# Minibinder design against a Nocardia helix-turn-helix transcriptional regulator

The target is a helix-turn-helix transcriptional regulator from Nocardia.

Target sequence: MDIMETSAADPGDNRDDDKDDAERRMDEAAHRLDLCLGEAIRILRVTRRWSQDELAARVRLSKKTIGRIEKGQTSMSTPQMFRIATALGVEVGDLVQRATDLQAEGFGG

Starting binder: MTEEERLERIAELLEEPKPTFIMNVFYQGEAERSGGEERERNQRLSREAARKLQAILAAIKAA

Folding the sequences together gives this model.
């Protein structure tokens, strides 16, 4: 059932605009995840006193890609998350939990 | 269970945190933009996603 039935006979219907707004907000939520995951990785790396080059070498990525990941400018694949978590000495679940804690503290918002 | 089957199970479980995290954040935002019963529904959905995320993370740790 269409919530906006009153516009069913009307050729001009704003449902597409509503969908675009919700999709944009969903995209923003997804970006928030990338920001929080990236910050969690940066904190763990810095805590181990590793450069971005050192992390990149351990996980077979470029320094440029590590930088983008840490800034939330690219999304990690699940295999990349696994390799990065392992190199940093944590489980993937711990990495996600750290991102959740950062999100709850307002990071990325 | 073979090692391959175990790894596949773990890989499937590891795909759940991202969408669940996203839904939690999305419904938090929707609750901030709504009022009345709509706000209460969005707050409930946000809490449900948060609880689901914790359960998923616990399951990954146990695996």
């Amino acid at each position: 059932m269409d919530i906006m039935e009153t516009s069913a006979a009307d050729p001009g219907d704003n449902r597409d605009d509503d969908k675009d707004d919700a999709e944009r907000r969903m995209d923003e939520a997804a970006h928030r995840l990338d920001l929080c995951l990236g910050e969690a990785i940066r904190i763990l790396r810095v805590t181990r006193r590793w450069s971005q080059d050192e992390l990149a070498a351990r996980v077979r990525l470029s320094k440029k890609t590590i930088g983008r990941i840490e800034k939330g400018q690219t999304s990690m694949s699940t295999p990349q998350m696994f390799r990065i978590a392992t190199a940093l000495g944590v489980e993937v679940g711990d990495l996600v939990q750290r991102a959740t804690d950062l999100q709850a503290e307002g990071f990325g918002g | 269970m073979t090692e391959e089957e175990r790894l596949e199970r773990i890989a499937e479980l590891l795909e759940e945190p991202k969408p669940t995290f996203i839904m939690n954040v999305f419904y938090q935002g929707e609750a901030e933009r709504s009022g009345g019963e709509e706000r209460e529904r969005n707050q409930r959905l946000s809490r449900e996603a948060a609880r689901k995320l914790q359960a998923i993370l616990a399951a990954i740790k146990a695996a």

All structures and outcomes here are computed predictions, not measurements.

1. The first round makes K18M in the binder's first helix, where the lysine has no stable contact with the target. Predicted affinity rises over the starting design, and this variant becomes the baseline. The methionine lies against target L33 and M81, the pose shifts, and binder L14 and F21 reach target F82 and R32, respectively. A nonpolar side chain probably suits this hydrophobic patch better than a charged one.

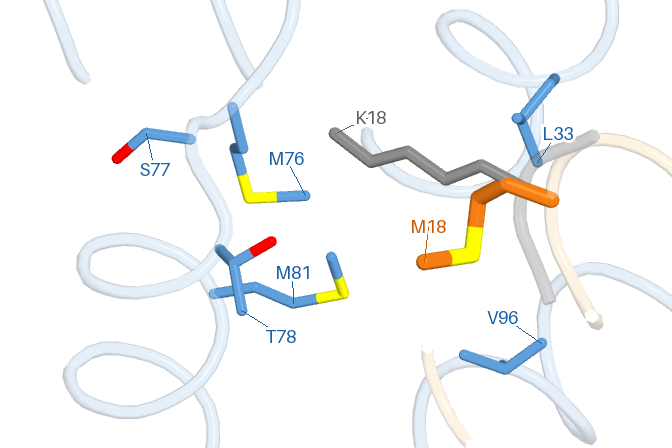
K18M with the old side chain in gray, the new one in orange, and target residues including L33 and M81 in blue. Here and below, any dashes link polar atoms that lie close in one sampled model; a bond that most other predictions lack is treated as absent in the text.

2. P17V replaces a first-helix proline that only grazes target V96. Predicted binding is greatly improved, and the mutation is kept. The valine settles against V96, although binder M18 loses target M81 and binder F21 loses target C36 and A99. The gain may come from closer hydrophobic contact, from restoring a backbone NH to the helix, or both.

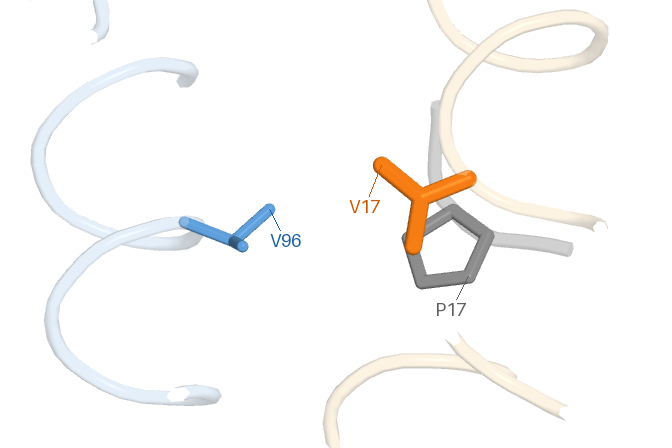
P17V beside target V96.

3. F21Y adds a hydroxyl to a first-helix ring that sits among target R32, L33, T100 and Q103. Predicted affinity falls sharply, so the phenylalanine stays. The tyrosine keeps these partners except R32, while binder V25 loses target R32 and Q103, and binder Q28 loses its hydrogen bond to Q103. Fitting the hydroxyl may displace this stretch of helix, a cost that new contacts elsewhere do not offset.

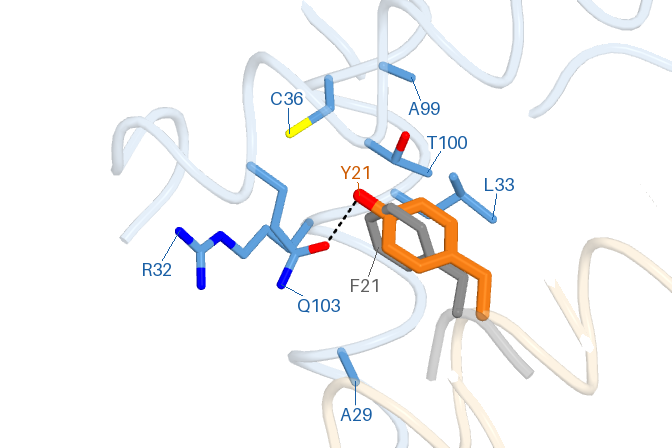
F21Y among target residues including R32, L33, T100 and Q103.

4. Binder I22, in the first helix, rests against target M26, A29 and A30. With I22L, predicted binding is much reduced, and the baseline stands. The leucine touches the same residues, but other contacts rearrange: binder F21 trades target R32 for A99, and binder L53 leaves target T100. Isoleucine's branching near the backbone likely fits this surface better.

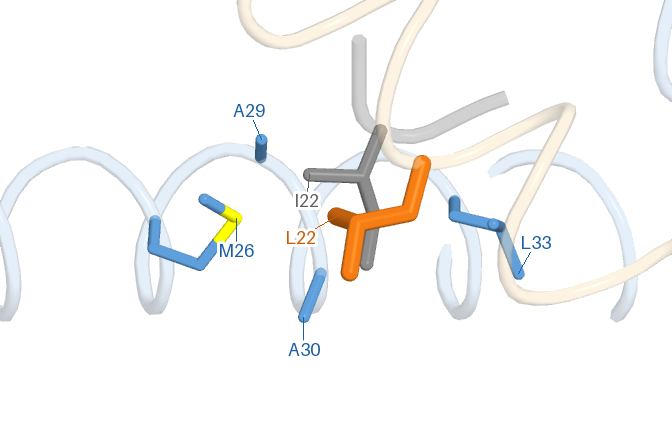
I22L with target M26, A29, A30 and L33.

5. A63L changes the binder's last residue, which lies outside the helices and has no lasting target contact. Predicted affinity rises, and the mutation joins the baseline. The leucine finds no partner either, but binder R6 gains a salt bridge to target E91, and binder F21 and M23 meet target C36 and M26, respectively. The effect appears to be indirect.

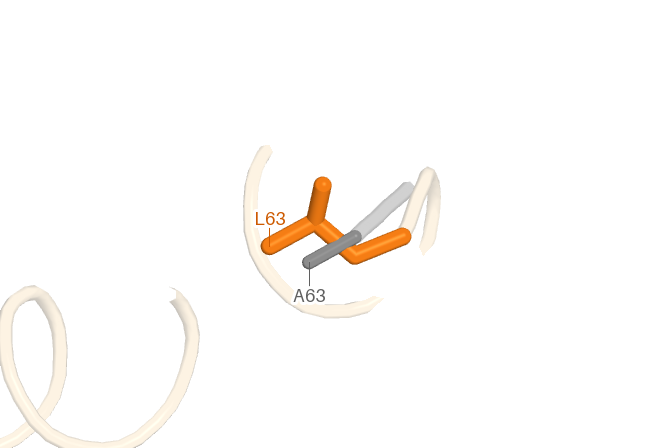
A63L, with no target residue near enough to draw.

6. In the second helix, L57S replaces a leucine that leans on target V96 and Q97. Predicted affinity falls steeply, and the mutation is dropped. The serine still touches Q97 and hydrogen-bonds to it and to the backbone of target G93, but no longer reaches V96. These bonds, which compete with water, probably cannot repay the lost hydrophobic contact.

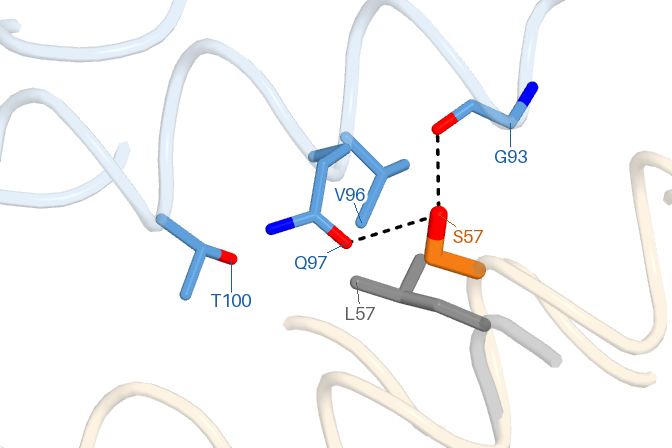
L57S with target G93, V96, Q97 and T100.

7. K61R exchanges one positive side chain for another at a second-helix position with no consistent target contact. Predicted binding is essentially unchanged, so the baseline keeps its lysine. The arginine just brushes target Q97, apparently too lightly to matter.

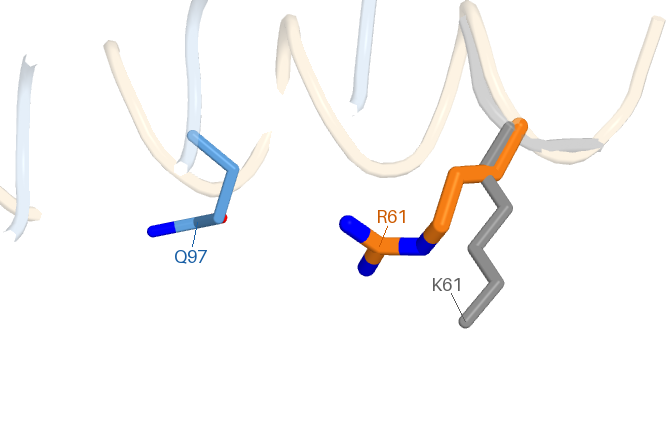
K61R near target Q97.

8. The first-helix ring of binder F26 lies across target R25 and M26, and this round makes F26Y. Predicted affinity holds about level, and the mutation is not adopted. The tyrosine keeps both partners, though binder F21 loses target C36. There seems to be room for a hydroxyl here, unlike at binder position 21.

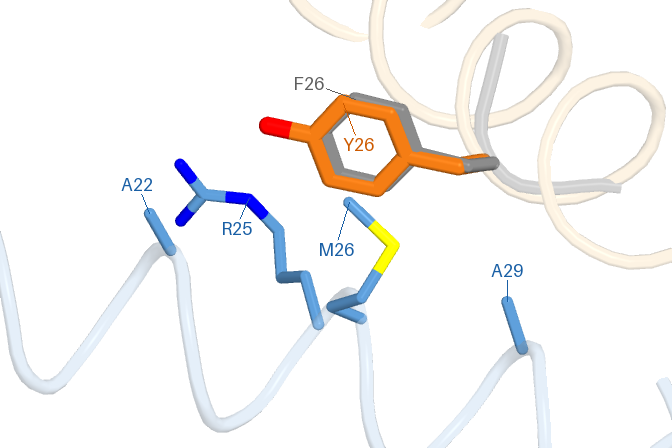
F26Y with target A22, R25, M26 and A29.

9. I60L alters a second-helix residue in marginal contact with target G93. Predicted binding is reduced, leaving the baseline as it is. The leucine sits more fully against G93, while binder F21 loses target C36. Closer contact here may nudge the binder out of its fit elsewhere, but the C36 loss alone is a weak explanation, since round 8 tolerates it.

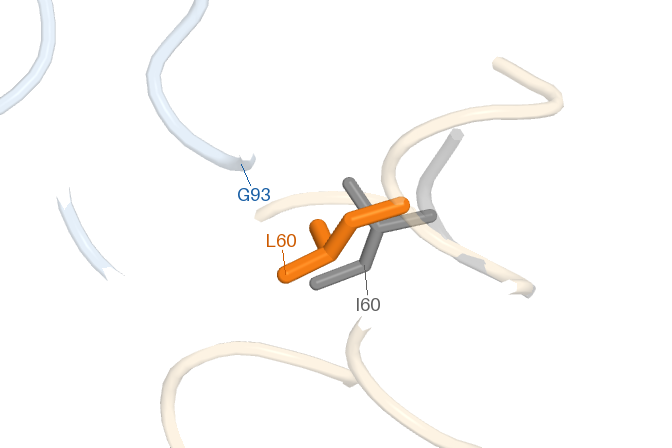
I60L beside target G93.

10. F26E puts an acidic side chain in place of the binder ring that covers target R25 and M26. The result is a large fall in predicted affinity, and the phenylalanine is retained. The glutamate touches both residues and hydrogen-bonds to the M26 backbone, but forms no salt bridge with R25. Binder F21, M23 and V25 lose target C36, M26 and R32, respectively. As tyrosine is tolerated, the broad aromatic face is probably what counts.

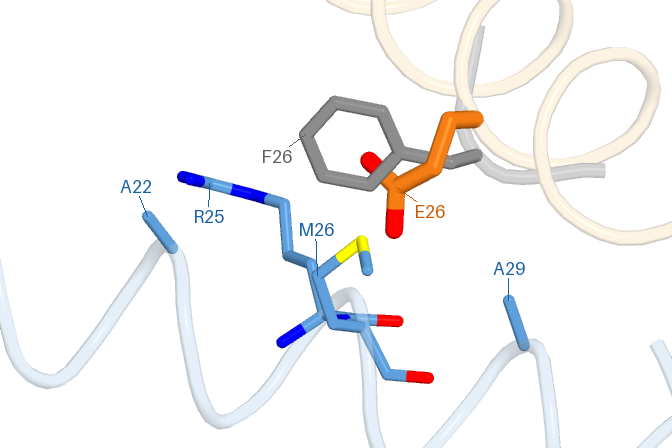
F26E with target A22, R25, M26 and A29.

11. Early in the first helix, L7R introduces a charge where leucine touches target F82. This leaves predicted binding about the same, and the baseline does not change. The arginine also contacts F82, plausibly through the nonpolar stem of its side chain.

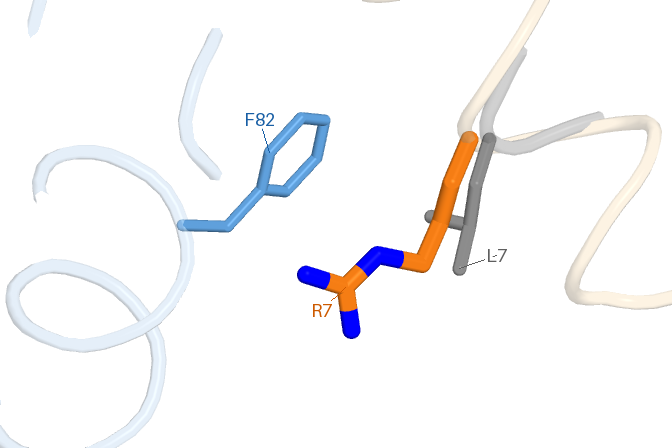
L7R beside target F82.

12. L14A shortens a first-helix side chain nestled among target M81, F82 and V92. Predicted binding is strongly reduced, so the leucine remains. The alanine reaches only F82. The salt bridge from binder R6 to target E91 also goes, and binder L7 and F21 lose target F82 and R32, respectively. A methyl group is likely too small to fill this hydrophobic site.

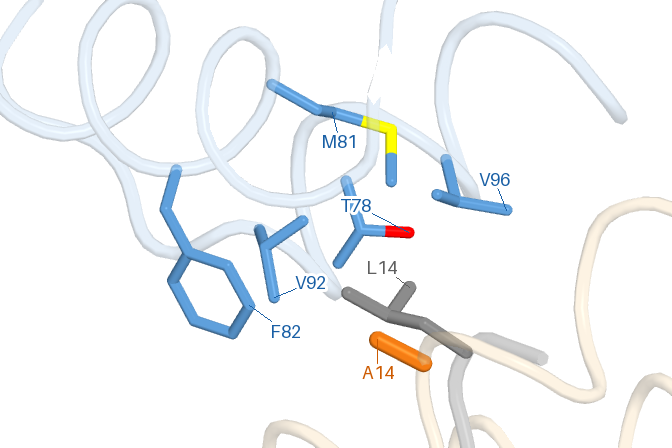
L14A among target residues including M81, F82 and V92.

13. Binder I10 meets target F82 from the first helix, and I10M gives it a longer, unbranched side chain. Predicted affinity falls, and the mutation is set aside. The methionine reaches target V92 as well as F82, but binder R6 loses its salt bridge to target E91 and binder L7 leaves F82. The extra reach may come at the cost of how this end of the helix sits.

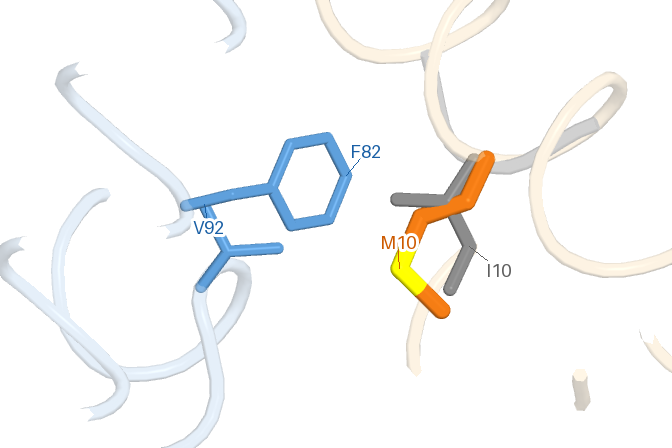
I10M with target F82 and V92.

14. I10L moves the branch point of that same isoleucine, which adjoins target F82. Here predicted affinity falls a long way below the baseline, and isoleucine stays. Like methionine, the leucine contacts target F82 and V92 while binder R6 loses its salt bridge. Both results suggest that isoleucine's shape matters more than an added hydrophobic neighbor.

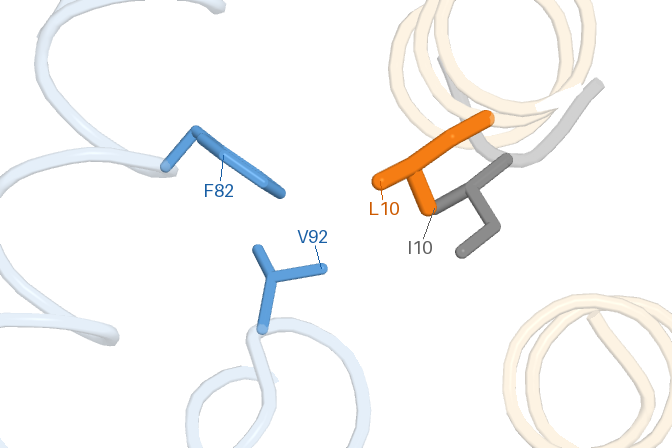
I10L with target F82 and V92.

15. L7I swaps the first-helix leucine beside target F82 for its isomer. Predicted binding is effectively unchanged, and the mutation is not carried forward. The isoleucine maintains the F82 contact. Since arginine does so too, this position appears undemanding about shape and charge.

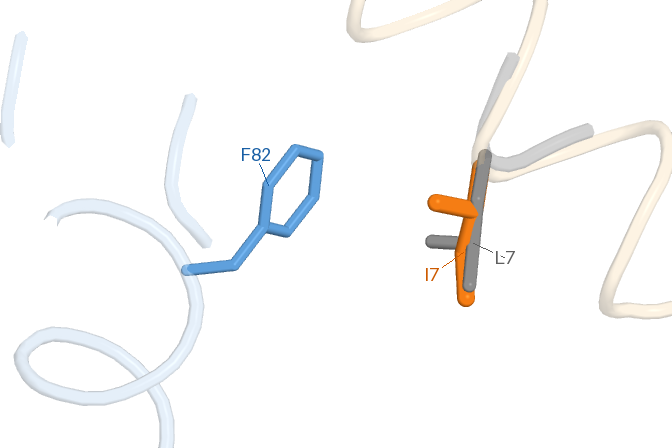
L7I beside target F82.

16. P19A replaces a first-helix proline that has no regular partner on the target. Predicted binding is improved, and the mutation enters the baseline. The alanine makes no stable contact itself, but binder F21 regains target A99. Alanine favors helices, so it may steady the segment carrying binder M18, F21 and I22.

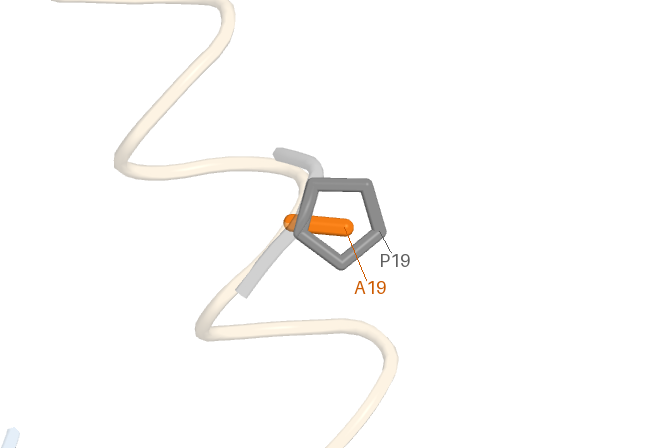
P19A, with no target residue close enough to show.

The best design combines P17V, K18M, P19A and A63L, and its predicted affinity is far above that of the start. Its interface is modelled with confidence.

Final binder: MTEEERLERIAELLEEVMATFIMNVFYQGEAERSGGEERERNQRLSREAARKLQAILAAIKAL

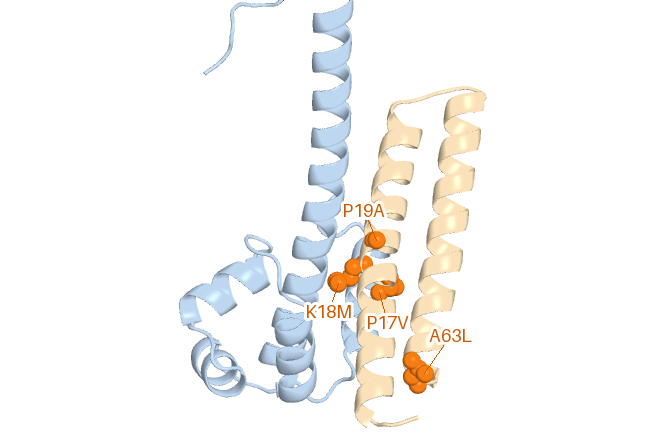
The final complex, with the target in pale blue, the binder in pale orange, and side chains that differ from the start as orange spheres.

The predictions favor a largely hydrophobic helix face with closely fitted side chains. At its center, binder F21 lies among target R32, L33, C36, A99, T100 and Q103, and binder I22 covers target A29, A30 and L33. Nearby, the favored choices are valine at binder position 17, against target V96, and methionine at 18, against target L33 and M81. Toward one end, binder I10 meets target F82 and binder L14 supplies bulk against target M81 and V92. Toward the other, binder position 26 suits either phenylalanine or tyrosine over target R25 and M26. The second helix contributes L57, whose nonpolar bulk meets target V96 and Q97. Binder Q28 hydrogen-bonds to target Q103 and binder E30 forms a salt bridge with target R25, though neither is tested by mutation.

The predictions disfavor prolines at binder positions 17 and 19, lysine at 18, a hydroxyl on F21, glutamate at 26, and small residues in place of L14 or L57. Even swapping isoleucine for leucine lowers predicted affinity at 10, 22 and 60, as does methionine at 10. Positions 7 and 61 tolerate the substitutions tried.